# Side-chain preferences at a minibinder interface with RimM

The starting design is a 63-residue minibinder that lays a short strand, a loop and two helices against ribosome maturation factor RimM from Prochlorococcus marinus.

Target sequence: MFEKDKWMTIGEIVAPQGLRGDLRIKPSSDFPERFTKPGKRWIQKTDELPTEIKLTKGKLIPGKSIYVLSIEGVSTRSSAEEIIGWKLVIPIDSRPMLSKDEYHYHDLIGLEARRGPSKALIGYVTDLIKGGNDLLEIELVEGKKVLVPFVKEIVPEIEIKEKWLLINPPPGLLEL

Starting binder sequence: MRFKYPDLKSLSEEELREYVFRLVELAAEKYEESYRENGKPDYEKVERIRRLAEFFYRYYVER

Backbone model:
């Protein structure tokens, strides 16, 4: 049974940290918030299904490429030692979802906005409006500027390295 | 500066209503911000945000 296509490794648990169950993580992701923002994560022993955990705290060790994490339920050095060598993983199909919490202004400005199965170019991200709800300003190729909610249902894919994002707008959104 | 990227499918009806409320607040914030910075409101930007809030309510909250 091959489960690799469902999960993305973002780091490896390499050592205990201290006596209260903290863990040293060697990252394989360039997004710091994947290690620092509290919330749902998964740990995976080799050749087993991932187990859901709750990340309660995380920080980068100054001057090193190592994060120290606290996980709910892992509160002793002995319990931390039991999971050394396990991978920290997230669902592969939630990659864009976690990317939302880790995006910066410079990641998004200038990206191509594309639409549909053909990924047809429809415009470019020209600005971001920050508030309680973040919005993309997209200048369409015909010159009109539109506001698009920066949410996973409407912007389902973001490809920073290839410099585009996919828009799946409800009917009428781009005409406002 | 970091930008949040929520999943609407995971939001309850109450949370979707809160999303709309925050869009209305954003419109008010941009009205005051543009007035403070430029001496007059950016009516076009404010109206776009208000229209988006109404659209969002009708499409995601009101069935």
């Amino acid at each position: 049974m091959f489960e690799k296509d469902k999960w993305m490794t973002i780091g490896e648990i390499v050592a205990p940290q201290g006596l209260r169950g903290d863990l040293r993580i060697k990252p394989s992701s360039d997004f710091p918030e994947r290690f620092t923002k509290p919330g749902k994560r998964w740990i995976q022993k080799t050749d087993e299904l991932p187990t859901e955990i709750k990340l309660t705290k995380g920080k980068l060790i100054p001057g090193k490429s190592i994060y120290v994490l606290s996980i709910e339920g892992v509160s002793t050095r002995s319990s931390a030692e039991e999971i050394i060598g396990w991978k920290l993983v997230i669902p592969i199909d939630s990659r864009p979802m976690l990317s939302k919490d880790e995006y910066h202004y410079h990641d998004l400005i200038g990206l191509e906005a594309r639409r549909g199965p053909s990924k047809a170019l429809i415009g470019y991200v020209t600005d971001l409006i920050k508030g309680g709800n973040d919005l993309l300003e997209i200048e369409l190729v015909e010159g009109k500027k539109v506001l698009v909610p920066f949410v996973k249902e409407i912007v389902p894919e973001i490809e920073i390295k290839e410099k585009w994002l996919l828009i799946n707008p409800p009917p009428g959104l781009l005409e406002l | 500066m970091r930008f949040k990227y929520p999943d609407l499918k995971s939001l309850s009806e109450e949370e979707l209503r809160e999303y709309v409320f925050r869009l209305v607040e954003l419109a008010a914030e941009k009205y005051e911000e543009s007035y403070r910075e430029n001496g007059k409101p950016d009516y076009e930007k404010v109206e776009r945000i208000r229209r988006l809030a109404e659209f969002f309510y009708r499409y995601y909250v009101e069935r």

In the binder's strand, F3 pairs its backbone with target Y103 and rests its ring among target Y105, L128, K130, D134 and F150. The following loop runs along target V151 to E153. The first helix lies over target I129, N133 and L135, while the second covers target L147, P149 and the stretch from P170 to L176. Throughout, residues numbered above 63 belong to the target, and all replacements are in the binder.

Every structure and effect on binding described here is a prediction model's judgment, with no measurement behind it. Each variant is built from and compared with the reference, the best design up to that point.

## The loop and the edge of the second helix

Y5->R makes the design more likely to bind, by the model. Tyrosine lies against target Y103, F150, V151, K152, V155 and I158 and hydrogen-bonds to the V155 backbone. Arginine keeps these contacts, adding a salt bridge and backbone pairing with D101 and hydrogen bonds to Y103 and the P156 backbone. Its long stem and charged tip seem to suit a site that is both nonpolar and rich in acceptors. R5 is carried forward.

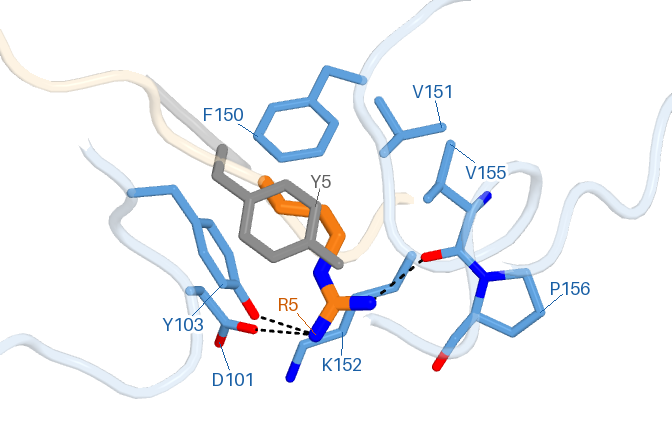
Y5->R, with the old side chain gray, the new one orange, and target residues including D101, Y103 and P156 blue. The close-ups each come from a single predicted structure, whose polar contacts are dashed; the discussion ignores those that don't recur across predictions.

With P6->V, the predicted likelihood of binding rises again. Proline touches target V151 and pairs with the K152 backbone; valine gives up the V151 contact but pairs with both F150 and K152. Unlike proline, it has a backbone NH to donate, which probably explains the gain. V6 joins the reference.

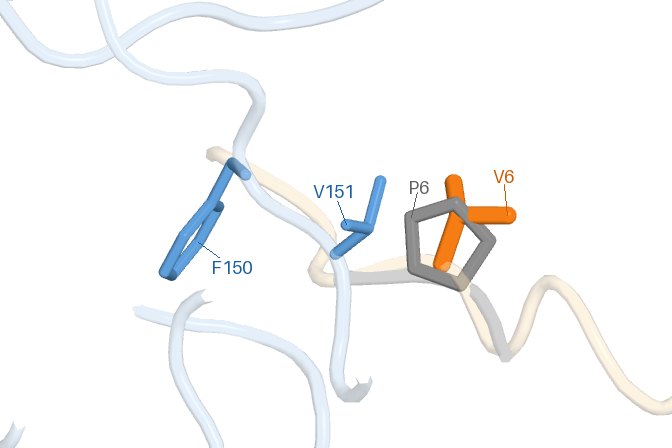
P6->V beside target F150 and V151.

R51->K leaves the modelled chance of binding about the same. On the second helix, arginine hydrogen-bonds to the backbone of target L176, which the shorter lysine hardly reaches. That bond appears to be worth little, and the reference keeps R51.

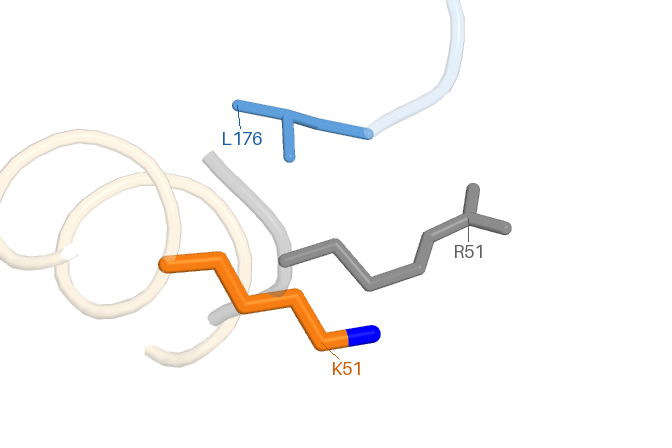
R51->K near target L176.

The model finds the D7->G variant less likely to bind. Aspartate rests against target K152, although its charge lies close to the like charge of E153. Glycine removes that repulsion but only grazes either residue. Lost packing or a more flexible loop may outweigh the relief, and D7 stays.

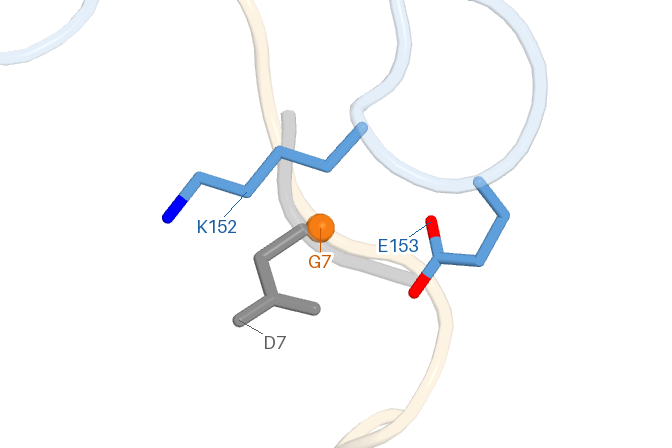
D7->G with target K152 and E153.

Restoring tyrosine through R5->Y lowers the predicted likelihood of binding. The ring preserves the packing, the backbone pairing with target D101 and the bond to V155, but loses the salt bridge and the bonds to Y103 and P156. This points to arginine's polar tip as its advantage, and R5 is retained.

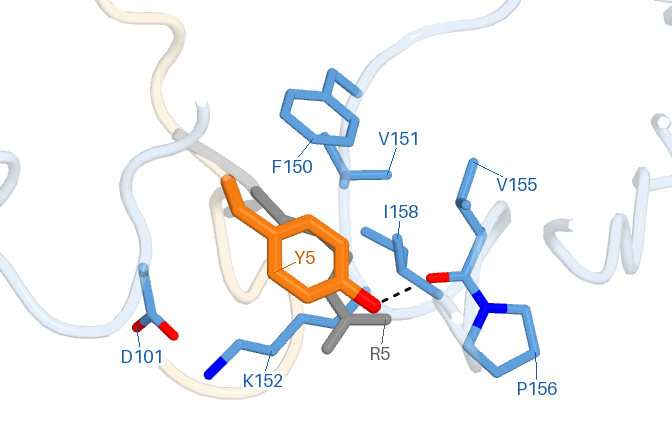
R5->Y near target D101, V155 and P156, with the old binder laid onto the new pose.

## The loop and the first helix

Together, V6->F, L23->F and K30->R make binding far less likely in the model. F6 keeps valine's backbone bonds, F23 adds target P149 to leucine's contacts with N133 and L135, and R30 loses lysine's faint touch on I129 and K130. Binder R5 also loses its bond to target Y103. These small shifts do not explain so large a drop, and the set is discarded.

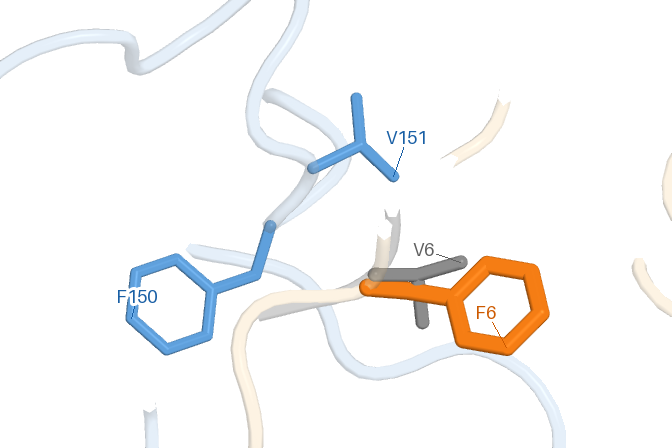
V6->F beside target F150 and V151.

A variant combining R5->V, V6->W and R22->H is also judged far less likely to bind. The short V5 lacks the salt bridge to target D101 and no longer reaches Y103, V155, P156 or I158. W6 preserves the backbone bonds, while H22 withdraws to the fringe of N133. Position 5 is a plausible cause, though it is not isolated, and the reference stands.

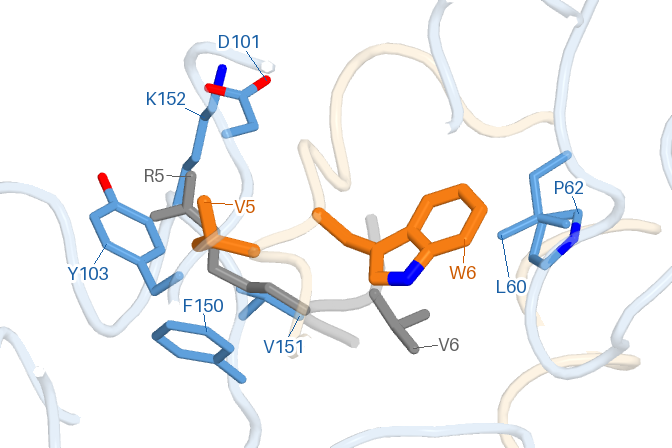
R5->V and V6->W among target D101, Y103, F150, V151 and K152.

L23->F, L26->Y and Y60->F leave the design about as likely to bind, by the model, and are not adopted. F23 holds target N133 and L135, Y26 shifts from I129 and L135 to K130, G131 and G132, and F60 adds E153 to I154 and P170. Binder R5 again loses its bond to target Y103. Both that loss and F23 are tolerated here, which turns suspicion toward F6 or R30 in the earlier combination.

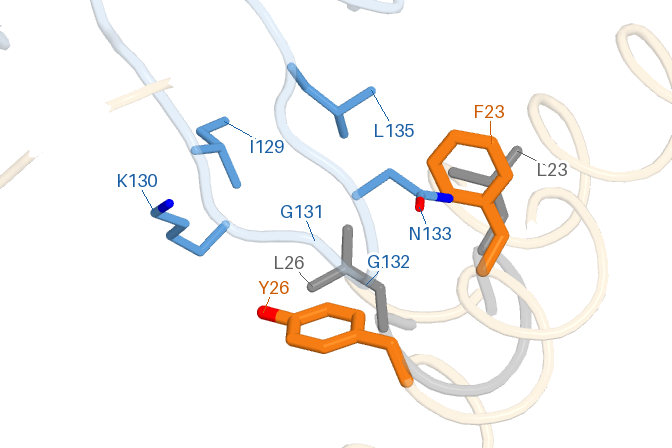
L26->Y and L23->F against target I129 to N133 and L135.

## Nonpolar contacts of the loop, strand and second helix

L8->Q sharply reduces the computed likelihood of binding. Leucine lies against target V151 and E153 and bonds to E153 through its backbone, whereas glutamine makes no lasting contact. Binder K9 loses its own backbone bond to E153 as well. Leucine, which is kept, seems to be a hydrophobic anchor that holds this part of the loop in place.

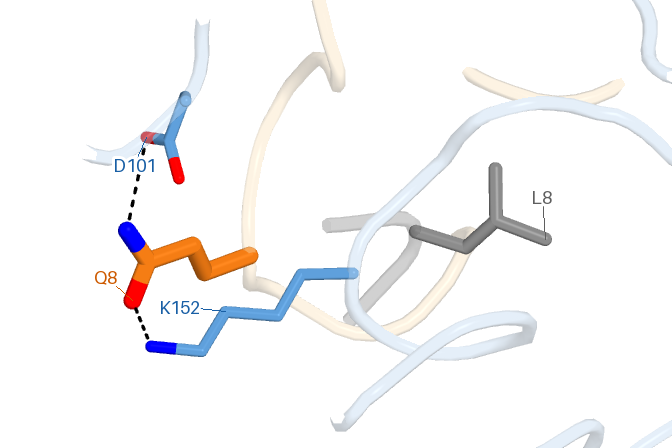
L8->Q with target D101 and K152, the old binder overlaid on the new pose.

With L8->R, R51->L and L52->Y, the model considers binding far less likely. R8 touches target E153 but loses V151 and the backbone bond, and L51 gives up the bond to L176. Y52 leaves L135 and P149 for L147, L173 and L176. The result fits a need for leucine at position 8, although the helix replacements may share the blame. None is retained.

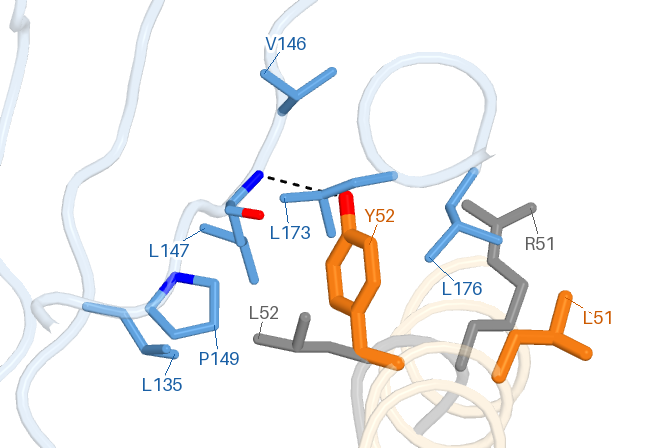
L52->Y and R51->L near target L135, L147, P149 and L176.

R5->F yields a design predicted to be far less likely to bind, so R5 remains. Phenylalanine keeps the packing and the backbone pairing with target D101, but makes none of arginine's side-chain bonds. Tyrosine, which still bonds to V155, costs less, suggesting that this site rewards hydrogen-bond donors beyond simple filling.

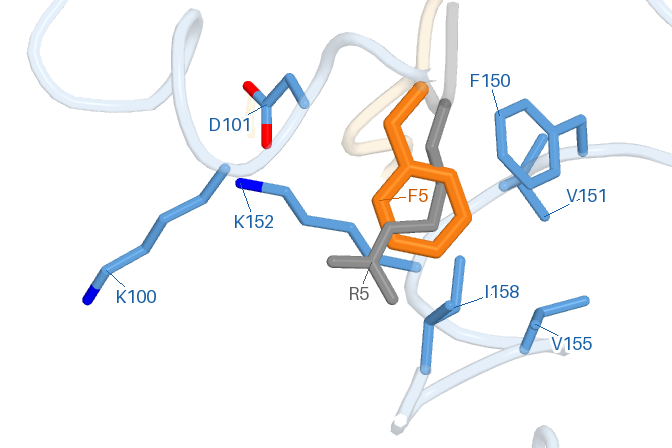
R5->F near target D101, F150 and V155, with the old binder superposed on the new pose.

F3->L, L52->K and F55->A together make modelled binding far less likely and are dropped. The model cannot place this binder reliably, so its new contacts are unknown. In the reference, F3 sits by target Y105, L128 and F150, L52 covers L135 and P149, and F55 spans P170 to L173 and L176. Shrinking two rings and introducing a charge probably strips away hydrophobic support, but the effects cannot be separated.

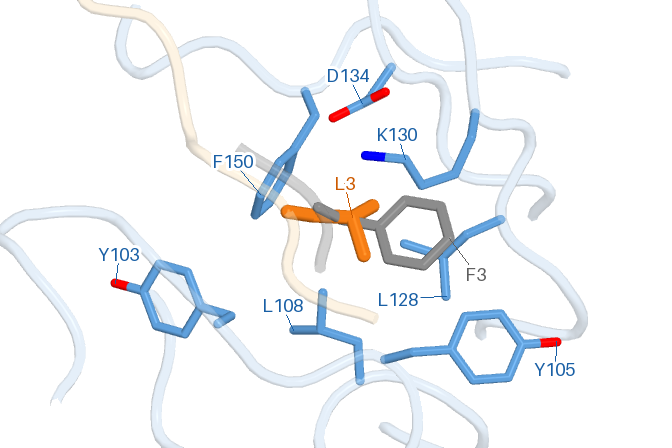
F3->L with target Y103, Y105, L128 and F150.

The variant carrying K9->S, S10->K and F55->W is more likely to bind, according to the model. S9 keeps the backbone bond to target E153, and position 10 has no stable contact before or after. W55 covers much the same patch as phenylalanine, adds I154 and hydrogen-bonds to the P171 backbone, while binder Y60 loses I154 and P170. The larger indole and its NH offer the likeliest explanation, though no variant tests it alone. All three replacements enter the reference.

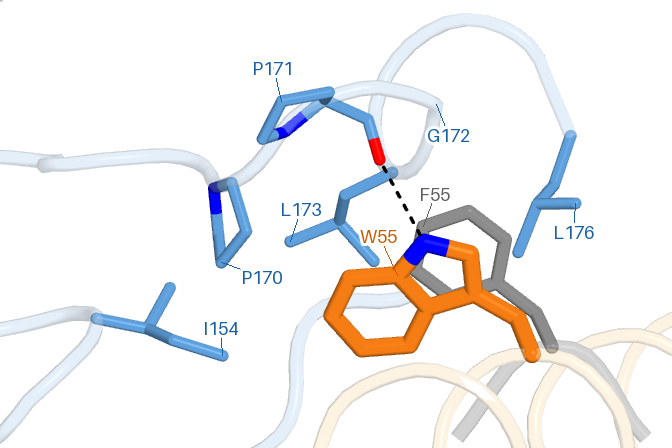
F55->W against target I154, P170 to L173 and L176.

## Charged positions and their neighbours

R48->K makes no appreciable difference to the predicted chance of binding. Both side chains lie on target L147, and lysine adds a hydrogen bond to the K145 backbone. Competition from water may limit the value of that bond. The reference keeps R48.

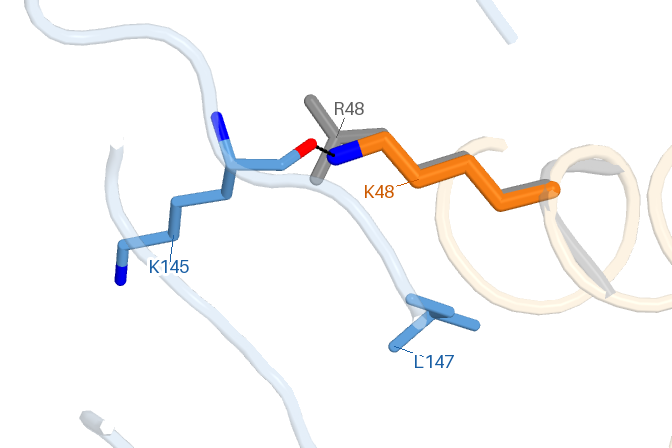
R48->K beside target K145 and L147, with the old binder laid onto the new pose.

After R22->G, the model rates binding about as likely as before. Arginine leans on target G132, whereas glycine only brushes N133. Removing the whole side chain costs nothing evident, so its contact seems minor. The reference is unchanged.

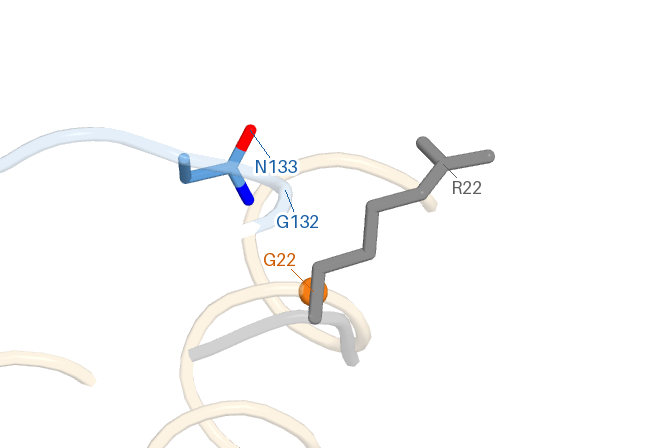
R22->G near target G132 and N133.

R2->V is likewise neutral for the computed likelihood of binding and is not kept. The backbone bond to target K130 survives, and valine picks up L98 and E102 as binder K4 loses E102. This strand position appears to contribute mainly through its backbone.

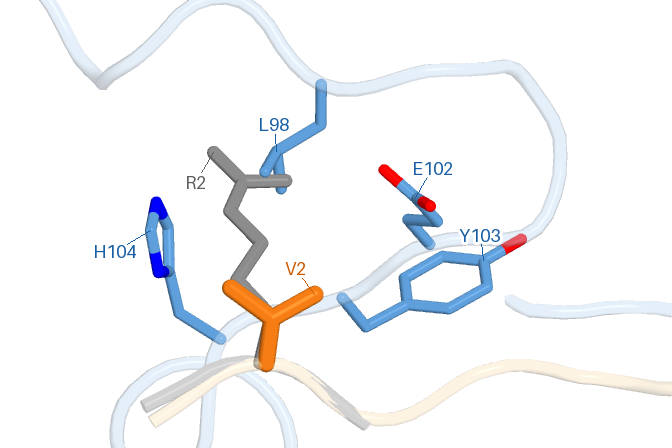
R2->V with target L98, E102, Y103 and H104.

By the model, R51->V leaves binding neither more nor less likely. Valine settles against target L176, which arginine scarcely meets in this reference, but binder L52 loses L176 and W55 loses G172. Packing seems merely redistributed, and R51 stays.

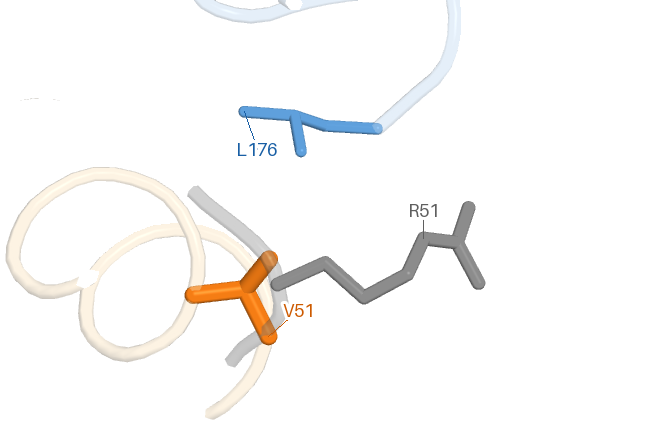
R51->V beside target L176.

Combining L11->F, E33->R and R48->K leaves the predicted likelihood of binding essentially level. Positions 11 and 33 have no persistent target contact in either form, and K48 again bonds to the K145 backbone. Binder K45 gains salt bridges to target D127 and E137, while W55 loses I154. The added charge pairs bring no net benefit, and the reference holds.

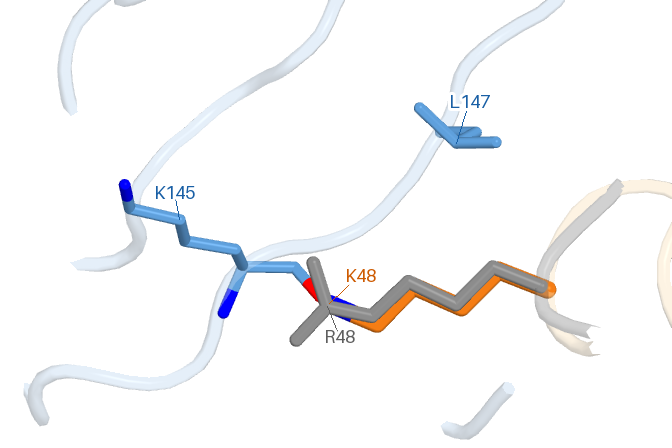
R48->K with target K145 and L147, the old binder overlaid on the new pose.

R5->F, D7->H and Y19->W give a variant that the model finds far less likely to bind. F5 again forfeits the salt bridge to target D101 and the side-chain hydrogen bonds. H7 keeps K152 without the repulsion from E153, and W19 holds N133 while trading V151 for P149. Since R5->F alone causes a large drop, it could account for this one. The set is not adopted.

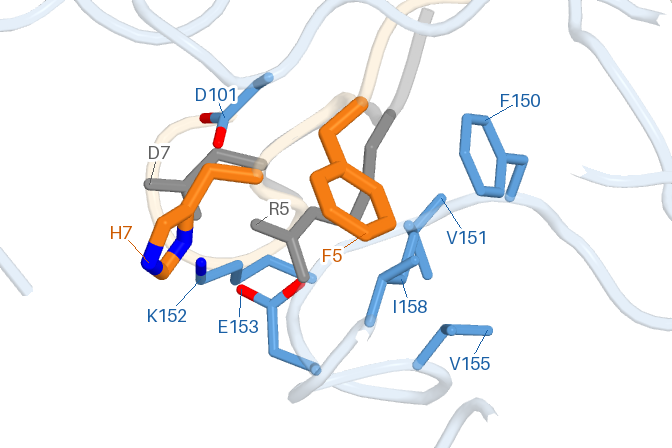
R5->F and D7->H near target D101, K152 and E153, with the old binder superposed on the new pose.

## The interface as a whole

The best design carries Y5->R, P6->V, K9->S, S10->K and F55->W. By the model, it is far more likely to bind than the starting design, and its interface is confidently predicted.

Final binder sequence: MRFKRVDLSKLSEEELREYVFRLVELAAEKYEESYRENGKPDYEKVERIRRLAEWFYRYYVER

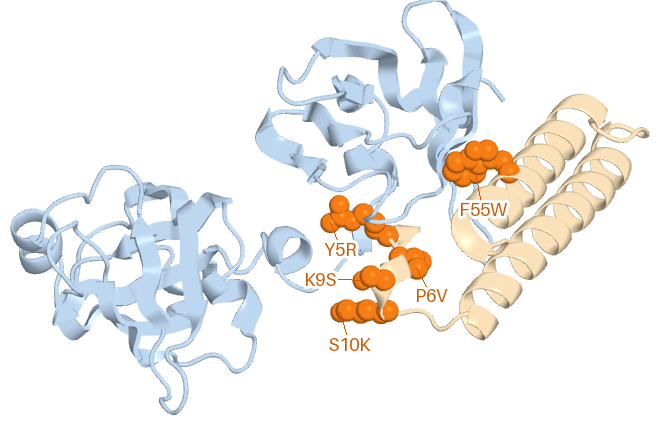
The final complex, with the target pale blue, the binder pale orange and side chains that differ from the start as orange spheres.

The predictions favor a binder whose strand and loop pair with the target's backbone while anchoring a few side chains. The clearest preferences are arginine at position 5, reaching target D101 and the V155 and P156 backbone; a residue with a free NH, such as valine, at 6; and leucine at 8, against target V151. Evidence from combined replacements also supports an aromatic ring at 3, an aliphatic side chain at 52 and tryptophan at 55, on the patch around target P170.

Binder positions 2, 22, 48 and 51 tolerate the replacements tried, and extra contacts there bring no predicted gain. The model disfavors tyrosine and especially phenylalanine at 5, proline at 6, glycine at 7 and polar residues at 8. Large aromatics at 6 also warrant caution, although they appear only alongside other replacements.